# A nanobody against an ABM domain-containing protein

The binder covers a helix on an ABM domain-containing protein from Pseudomonadota, along with the loop leading into it and a neighbouring strand and loop. All structures and binding effects described here are computed rather than measured.

Target: MYVVTVEFVIKPSHLVAFLDAILENAESSLKEEPDCVHFDVCQSHEQPTHFFLYELYNSEMAFQEHLESKHYLEFIQTVGDWVESKEVKVWQRC

Starting nanobody: QVQLAESGGGLVQAGGSLRLSCAASGRGASLYAGGWFRQAPGKERDFVAGILVFDDGRYYADSVKGRFTITRDNYKNTLYLQMDSLKPEDTAVYYCKGIYKSYETGRLYGVWGQGTLVTVSS

A model of the two together, with the target as the first chain:
Amino acid sequence: MYVVTVEFVIKPSHLVAFLDAILENAESSLKEEPDCVHFDVCQSHEQPTHFFLYELYNSEMAFQEHLESKHYLEFIQTVGDWVESKEVKVWQRC
Amino acid sequence: QVQLAESGGGLVQAGGSLRLSCAASGRGASLYAGGWFRQAPGKERDFVAGILVFDDGRYYADSVKGRFTITRDNYKNTLYLQMDSLKPEDTAVYYCKGIYKSYETGRLYGVWGQGTLVTVSS
């Protein structure tokens, strides 16, 4: 399986709005993308501005389809100005 | 599953006040975060105010800071939005949203209320 991890640092004034947006994106990904197998959203208790996503896709192509989806594109447009940093890493599940 | 019901909307003159309530019912989850959004005619739904439960953080859109106050009554499972110094620009349908953590799965999920209309006349 193709694993994607994302770390977000979000501007403090937008934490609740971001949480709402990312959870809607996660729900849409799981409901609308048959090859999106898992999508966890985690928030750091020590640094509430920090989020960690753990995403599982059946293939690299499935992840590419996620990046082209309407719900993903809408999410990115919505939160873009709220993001201080974003780091994406990809992994092979052994 | 949790269900949300808003109340307290209505017609008010500019400079006036309203208090919105969002009562939660149901079981199997605890509130992680909650808040209020609003939608004016022809506009998208915009964030107004929110609370993050684990650190009791309160968050406001710039357009309402100093005028609106979000509070939580944990005993009644109710969120409130106190709206003071209301302006015609605040006219919208106000929606409550709760983000809940399922006891069974540990996963977060969102719930919307039905909306309550606030009209501020000049």

Numbering runs sequentially along each chain, without an antibody scheme. Substitutions are always in the binder, and each mutant is built on, and compared with, the best design so far, called the working design.

## CDR1 and CDR2 at the helix and loops

Gly34Val/Gly50Leu/Leu52Met alters three residues that graze target Val16, with Leu52 also near Leu19, Gln43 and Pro48. Predicted affinity decreases sharply. No reliable pose emerges, perhaps because the glycine sites lack room, though no substitution is isolated.

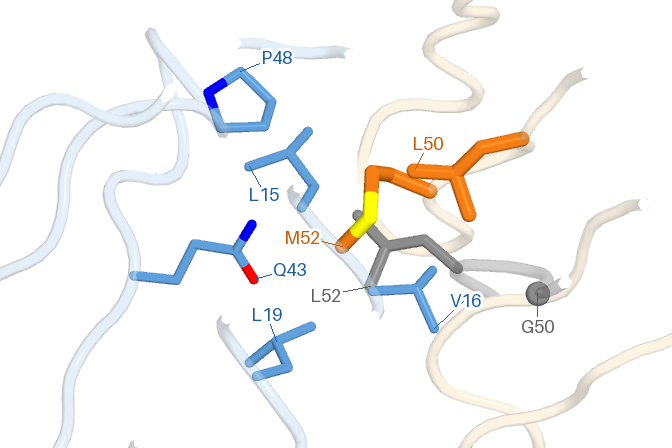
Leu52Met and Gly50Leu by target Val16, Leu19 and Gln43, with old side chains gray, new ones orange and target residues blue. These views use one predicted model apiece and draw its polar contacts as dashes; the discussion ignores those that don't recur across predictions.

Tyr59Ile replaces a CDR2 ring that rests on target Pro12, Leu15 and Val16. Its predicted effect is to weaken binding greatly. The complex cannot be placed with confidence, and a short side chain branched near the backbone may fit this spot poorly.

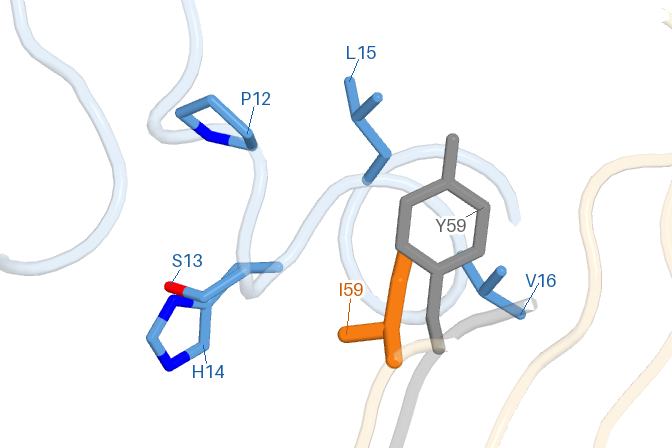
Tyr59Ile beside target Pro12, Leu15 and Val16.

Gly34Ala/Ile51Leu/Phe54Arg changes two residues that brush target Val16 and a CDR2 ring lying against Gln43, His45 and Pro48. The prediction is that binding strengthens, and this mutant becomes the working design. Arg54 lies on target His45 and hydrogen-bonds to the backbone of Ser44 and His45, while binder Trp112 gains a hydrogen bond to Glu24. Ala34 and Leu51 remain marginal contacts. Arginine plausibly suits the loop's exposed backbone, but the gain belongs to the three together.

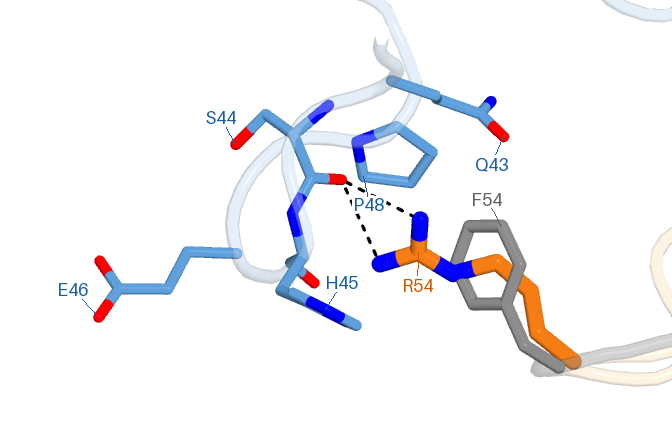
Phe54Arg beside target Gln43, Ser44, His45 and Pro48.

## CDR3 and the surrounding contacts

Leu52Gln/Lys97Tyr/Ile99Leu changes a light CDR2 contact and two CDR3 residues: Lys97 forms salt bridges with target Asp20 and Glu24, and Ile99 sits on Leu19, Asp20 and Leu23. Modelled binding declines steeply. There is no dependable pose; losing the positive charge opposite two acids is one possible cause.

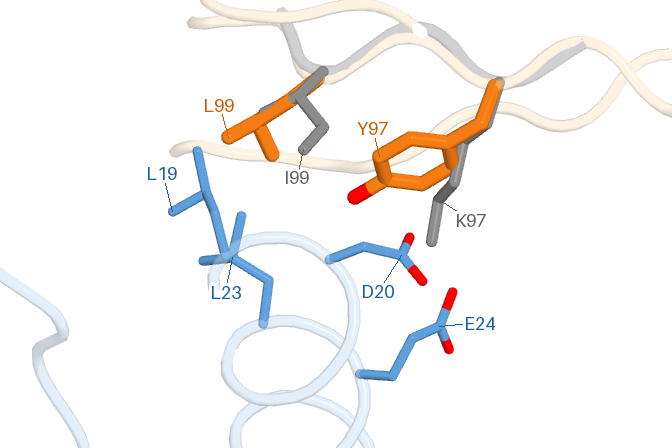
Lys97Tyr and Ile99Leu, with the mutant laid onto the earlier design's pose, near target Leu19, Asp20, Leu23 and Glu24.

Arg54Lys swaps the residue bonded to the backbone of target Ser44 and His45. Predicted affinity decreases. Lysine hydrogen-bonds to His45 but misses Ser44, and binder Ile99 loses its packing on Asp20. Since the charge is unchanged, arginine's broader set of hydrogen-bond donors probably matters.

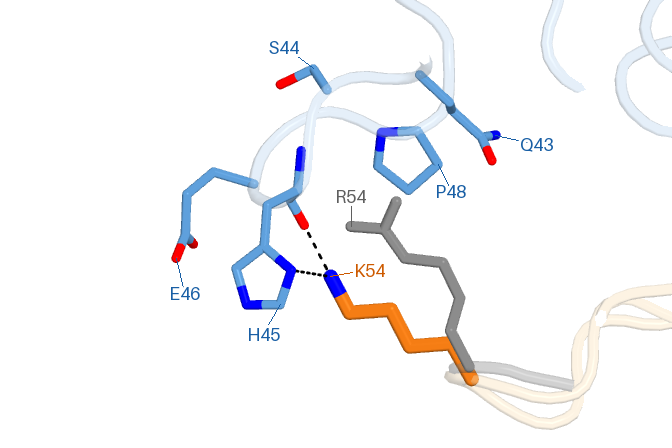
Arg54Lys beside target Ser44 and His45.

Ala34Val enlarges a CDR1 residue that only skims target Val16. The computed effect is weaker binding. Val34 makes no stable target contact, and binder Trp112 loses its bond to Glu24, suggesting that extra bulk here disturbs how the binder sits.

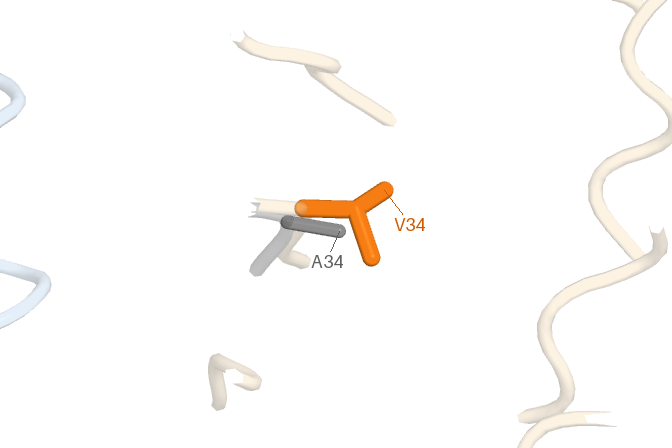
Ala34Val, with no target residue close enough to draw.

Arg107Trp replaces a CDR3 residue that forms a salt bridge with target Asp40. Binding is expected to weaken. Tryptophan only grazes Phe39 and Asp40, apparently too little to repay the lost charge pair.

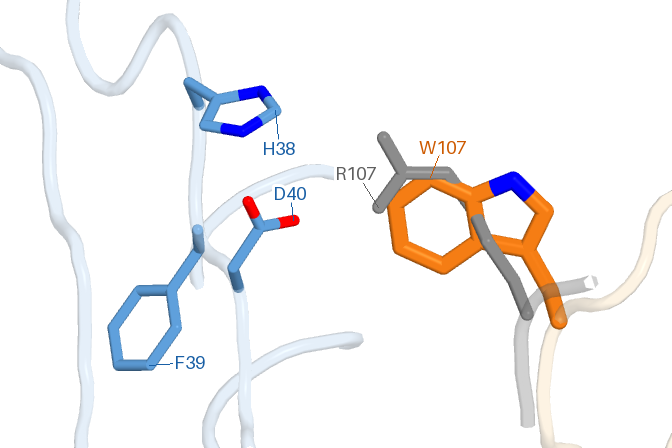
Arg107Trp beside target Phe39 and Asp40.

Ala34Pro/Lys101Glu/Tyr103Asp changes the light contact with target Val16 and two CDR3 residues that have no stable partner. Predicted binding declines. None of the new residues holds the target, and binder Trp112 again loses Glu24. Proline may distort the backbone, or the added negative charge may suit this acidic surface poorly.

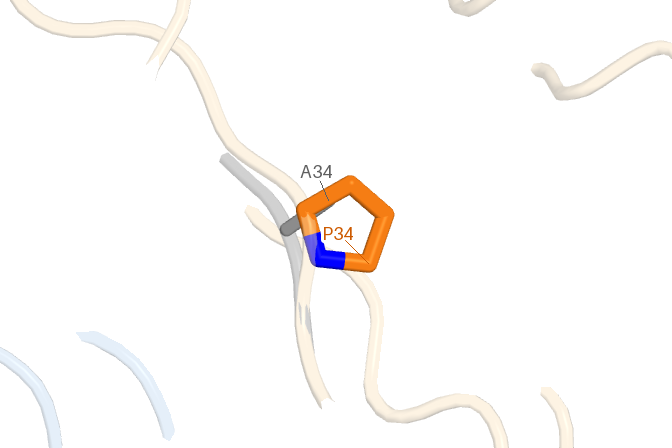
Ala34Pro, with no target residue within drawing range.

## The start of the helix and its flanks

Tyr59Gln replaces the ring now covering target Pro12, Ser13, Leu15 and Val16. Predicted affinity increases, and Gln59 joins the working design. Glutamine keeps the packing on all but Pro12 and hydrogen-bonds to the backbone of Leu15 and Val16. Binder Ala33 settles on Val16, Phe47 shifts from Val16 to His14, and Lys97 loses its packing on Asp20 while keeping its salt bridges. The first turn of a helix has unpaired backbone NH groups, which the glutamine amide may satisfy.

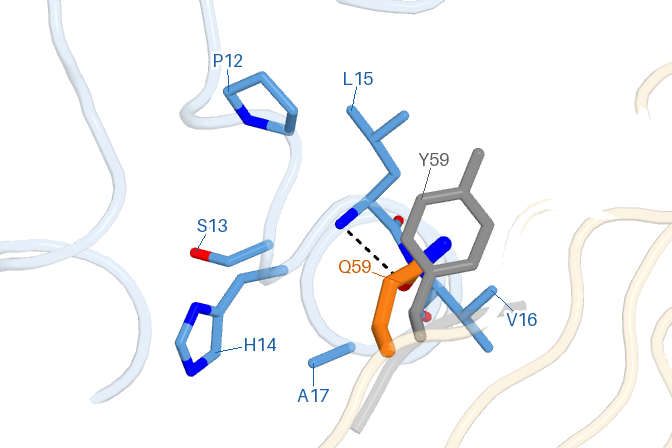
Tyr59Gln beside target Ser13, Leu15 and Val16.

Gly50Ser/Ile99Val/Leu108Glu alters a glycine close to target Val16, the isoleucine on Leu19, Asp20 and Leu23, and a CDR3 leucine on Leu23. The modelled effect is far weaker binding. No trustworthy pose results. Trimming one hydrophobic contact and charging another could undo the packing around Leu23, though Ser50 may contribute.

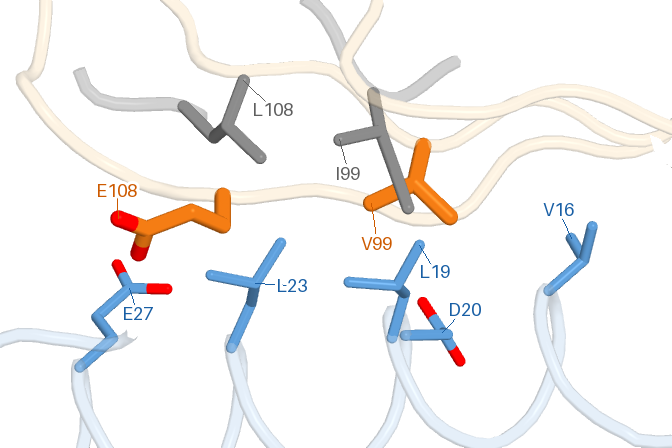
Ile99Val and Leu108Glu near target Leu19, Asp20 and Leu23.

Leu52Val shortens a CDR2 residue in light contact with target Leu15, Val16, Gln43 and Pro48. Binding is predicted to weaken greatly. Valine packs on Leu15, but the binder's Ala33–Val16, Phe47–His14 and Arg54–Ser44 contacts disappear. Phe47 returns to Val16, and binder Glu44 nears the like-charged target Glu74. Leucine may act as a spacer that sets the pose.

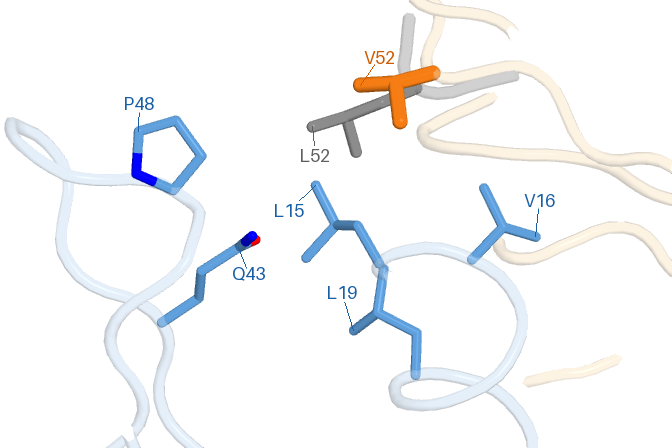
Leu52Val among target Leu15, Val16, Gln43 and Pro48.

Ala34Gly/Arg54Met/Gln59Tyr changes the light contact with target Val16 and the residues bonded to the backbone at Ser44/His45 and Leu15/Val16. Computed binding declines sharply. Gly34 still skims Val16, Met54 lies on Gln43 and Pro48, and Tyr59 resumes its earlier packing. Both sets of backbone hydrogen bonds are gone, a likely reason for the drop.

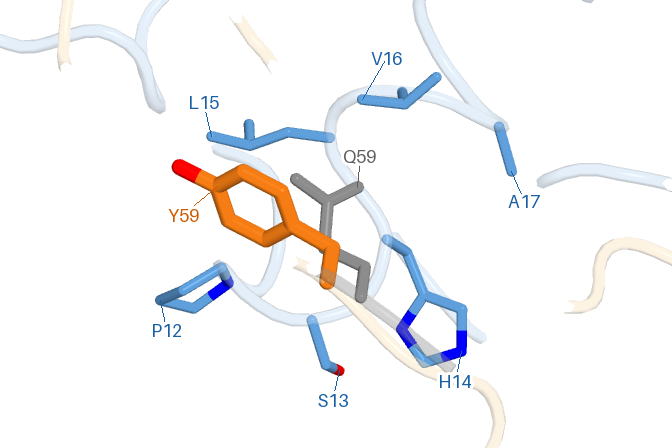
Gln59Tyr beside target Pro12, Ser13, Leu15 and Val16.

## The strand edge and the helix face

Tyr32Ile replaces a CDR1 residue that lies against target Leu19 and Gln43 and hydrogen-bonds to the latter. Predicted affinity decreases steeply. Isoleucine hardly reaches Gln43. Binder Leu52 presses onto Leu15 and Val16, while Ala33 loses Val16 and Arg54 loses Ser44. Tyrosine's length and hydroxyl seem needed to span helix and strand.

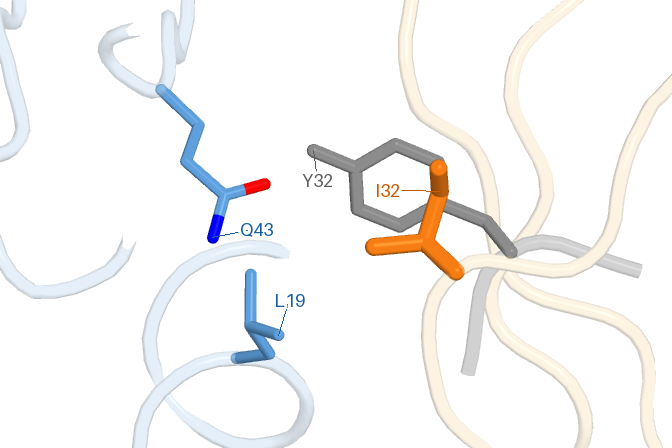
Tyr32Ile beside target Leu19 and Gln43.

Gln59Val removes the amide bonded to the backbone of target Leu15 and Val16. Its predicted effect is to weaken binding greatly. As with isoleucine here, no reliable pose is found. Tyrosine is tolerated without those bonds, so short reach or early branching probably adds to the cost.

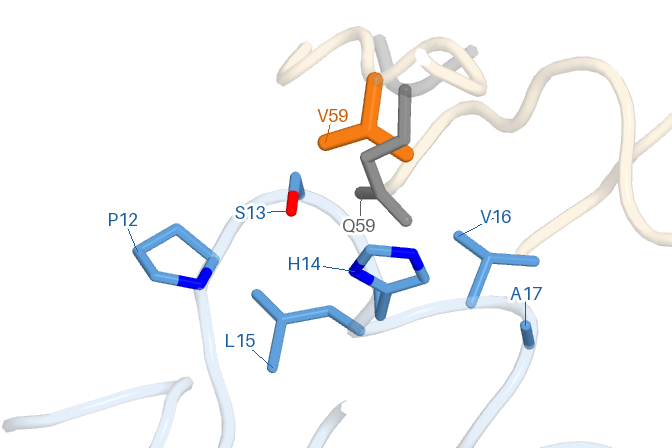
Gln59Val beside target Ser13, Leu15 and Val16.

Leu51Ile/Gln59Tyr/Lys101Glu changes a marginal contact with target Val16, the same backbone-bonding glutamine, and a lysine with no stable partner. Binding is expected to weaken. Ile51 and Glu101 engage the target no more than their predecessors, while Tyr59 packs without the hydrogen bonds and binder Ala33 leaves Val16. This agrees with the single substitution that favoured glutamine, though the other two may share in the loss.

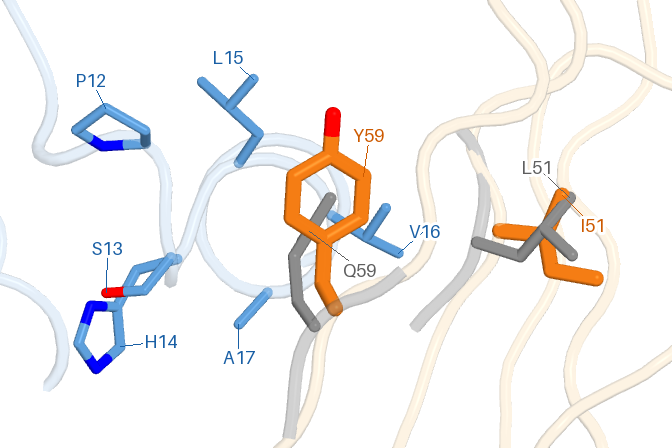
Gln59Tyr and Leu51Ile near target Pro12, Leu15 and Val16.

Ile99Trp/Arg107Asn/Leu108Ile changes two CDR3 residues that rest on target Leu23 and the arginine paired with Asp40. Modelled binding declines. Trp99 covers Val16, Leu19 and Asp20 but not Leu23, Asn107 and Ile108 make no lasting contact, and binder Gln59 loses its bond to Leu15. Giving up both Leu23 and Asp40 probably outweighs what the larger ring offers.

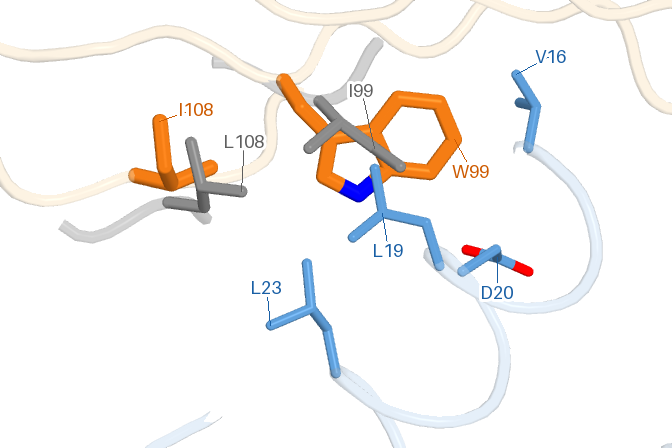
Ile99Trp and Leu108Ile near target Val16, Leu19, Asp20 and Leu23.

## The resulting interface

The best design carries Gly34Ala/Ile51Leu/Phe54Arg/Tyr59Gln. It is predicted to bind far better than the start, with moderate confidence in the modelled interface.

Final nanobody: QVQLAESGGGLVQAGGSLRLSCAASGRGASLYAAGWFRQAPGKERDFVAGLLVRDDGRQYADSVKGRFTITRDNYKNTLYLQMDSLKPEDTAVYYCKGIYKSYETGRLYGVWGQGTLVTVSS

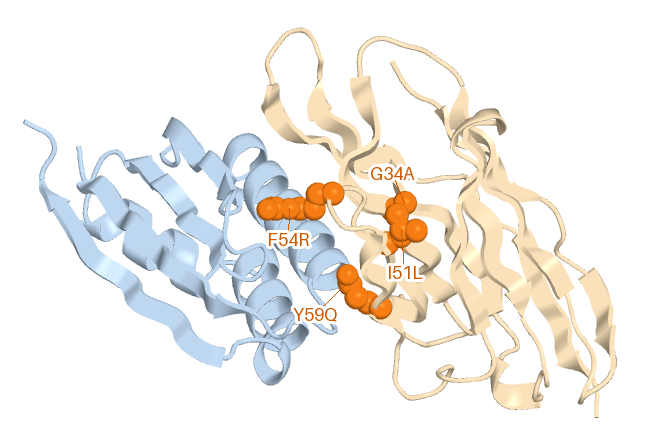
The whole final complex, with the target pale blue, the binder pale orange and side chains that differ from the start as orange spheres.

The predictions favour polar side chains that reach the target's backbone: glutamine at binder position 59 for Leu15 and Val16, and arginine rather than lysine at 54 for Ser44 and His45. They also favour Tyr32 spanning target Leu19 and Gln43, Leu52 despite its light contacts, and Arg107 opposite Asp40.

Along the helix, the favoured design sets Lys97 against target Asp20 and Glu24, and hydrophobic Ile99 and Leu108 against Leu23, though these positions change only in combinations. Framework residues Phe37, Phe47 and Trp112 add untested contacts.

The predictions argue against short branched residues at binder positions 32, 52 and 59, extra bulk beyond alanine at 34, and removing positive charges that pair with the target's acids. Less certainly, they favour leaving Gly50 alone.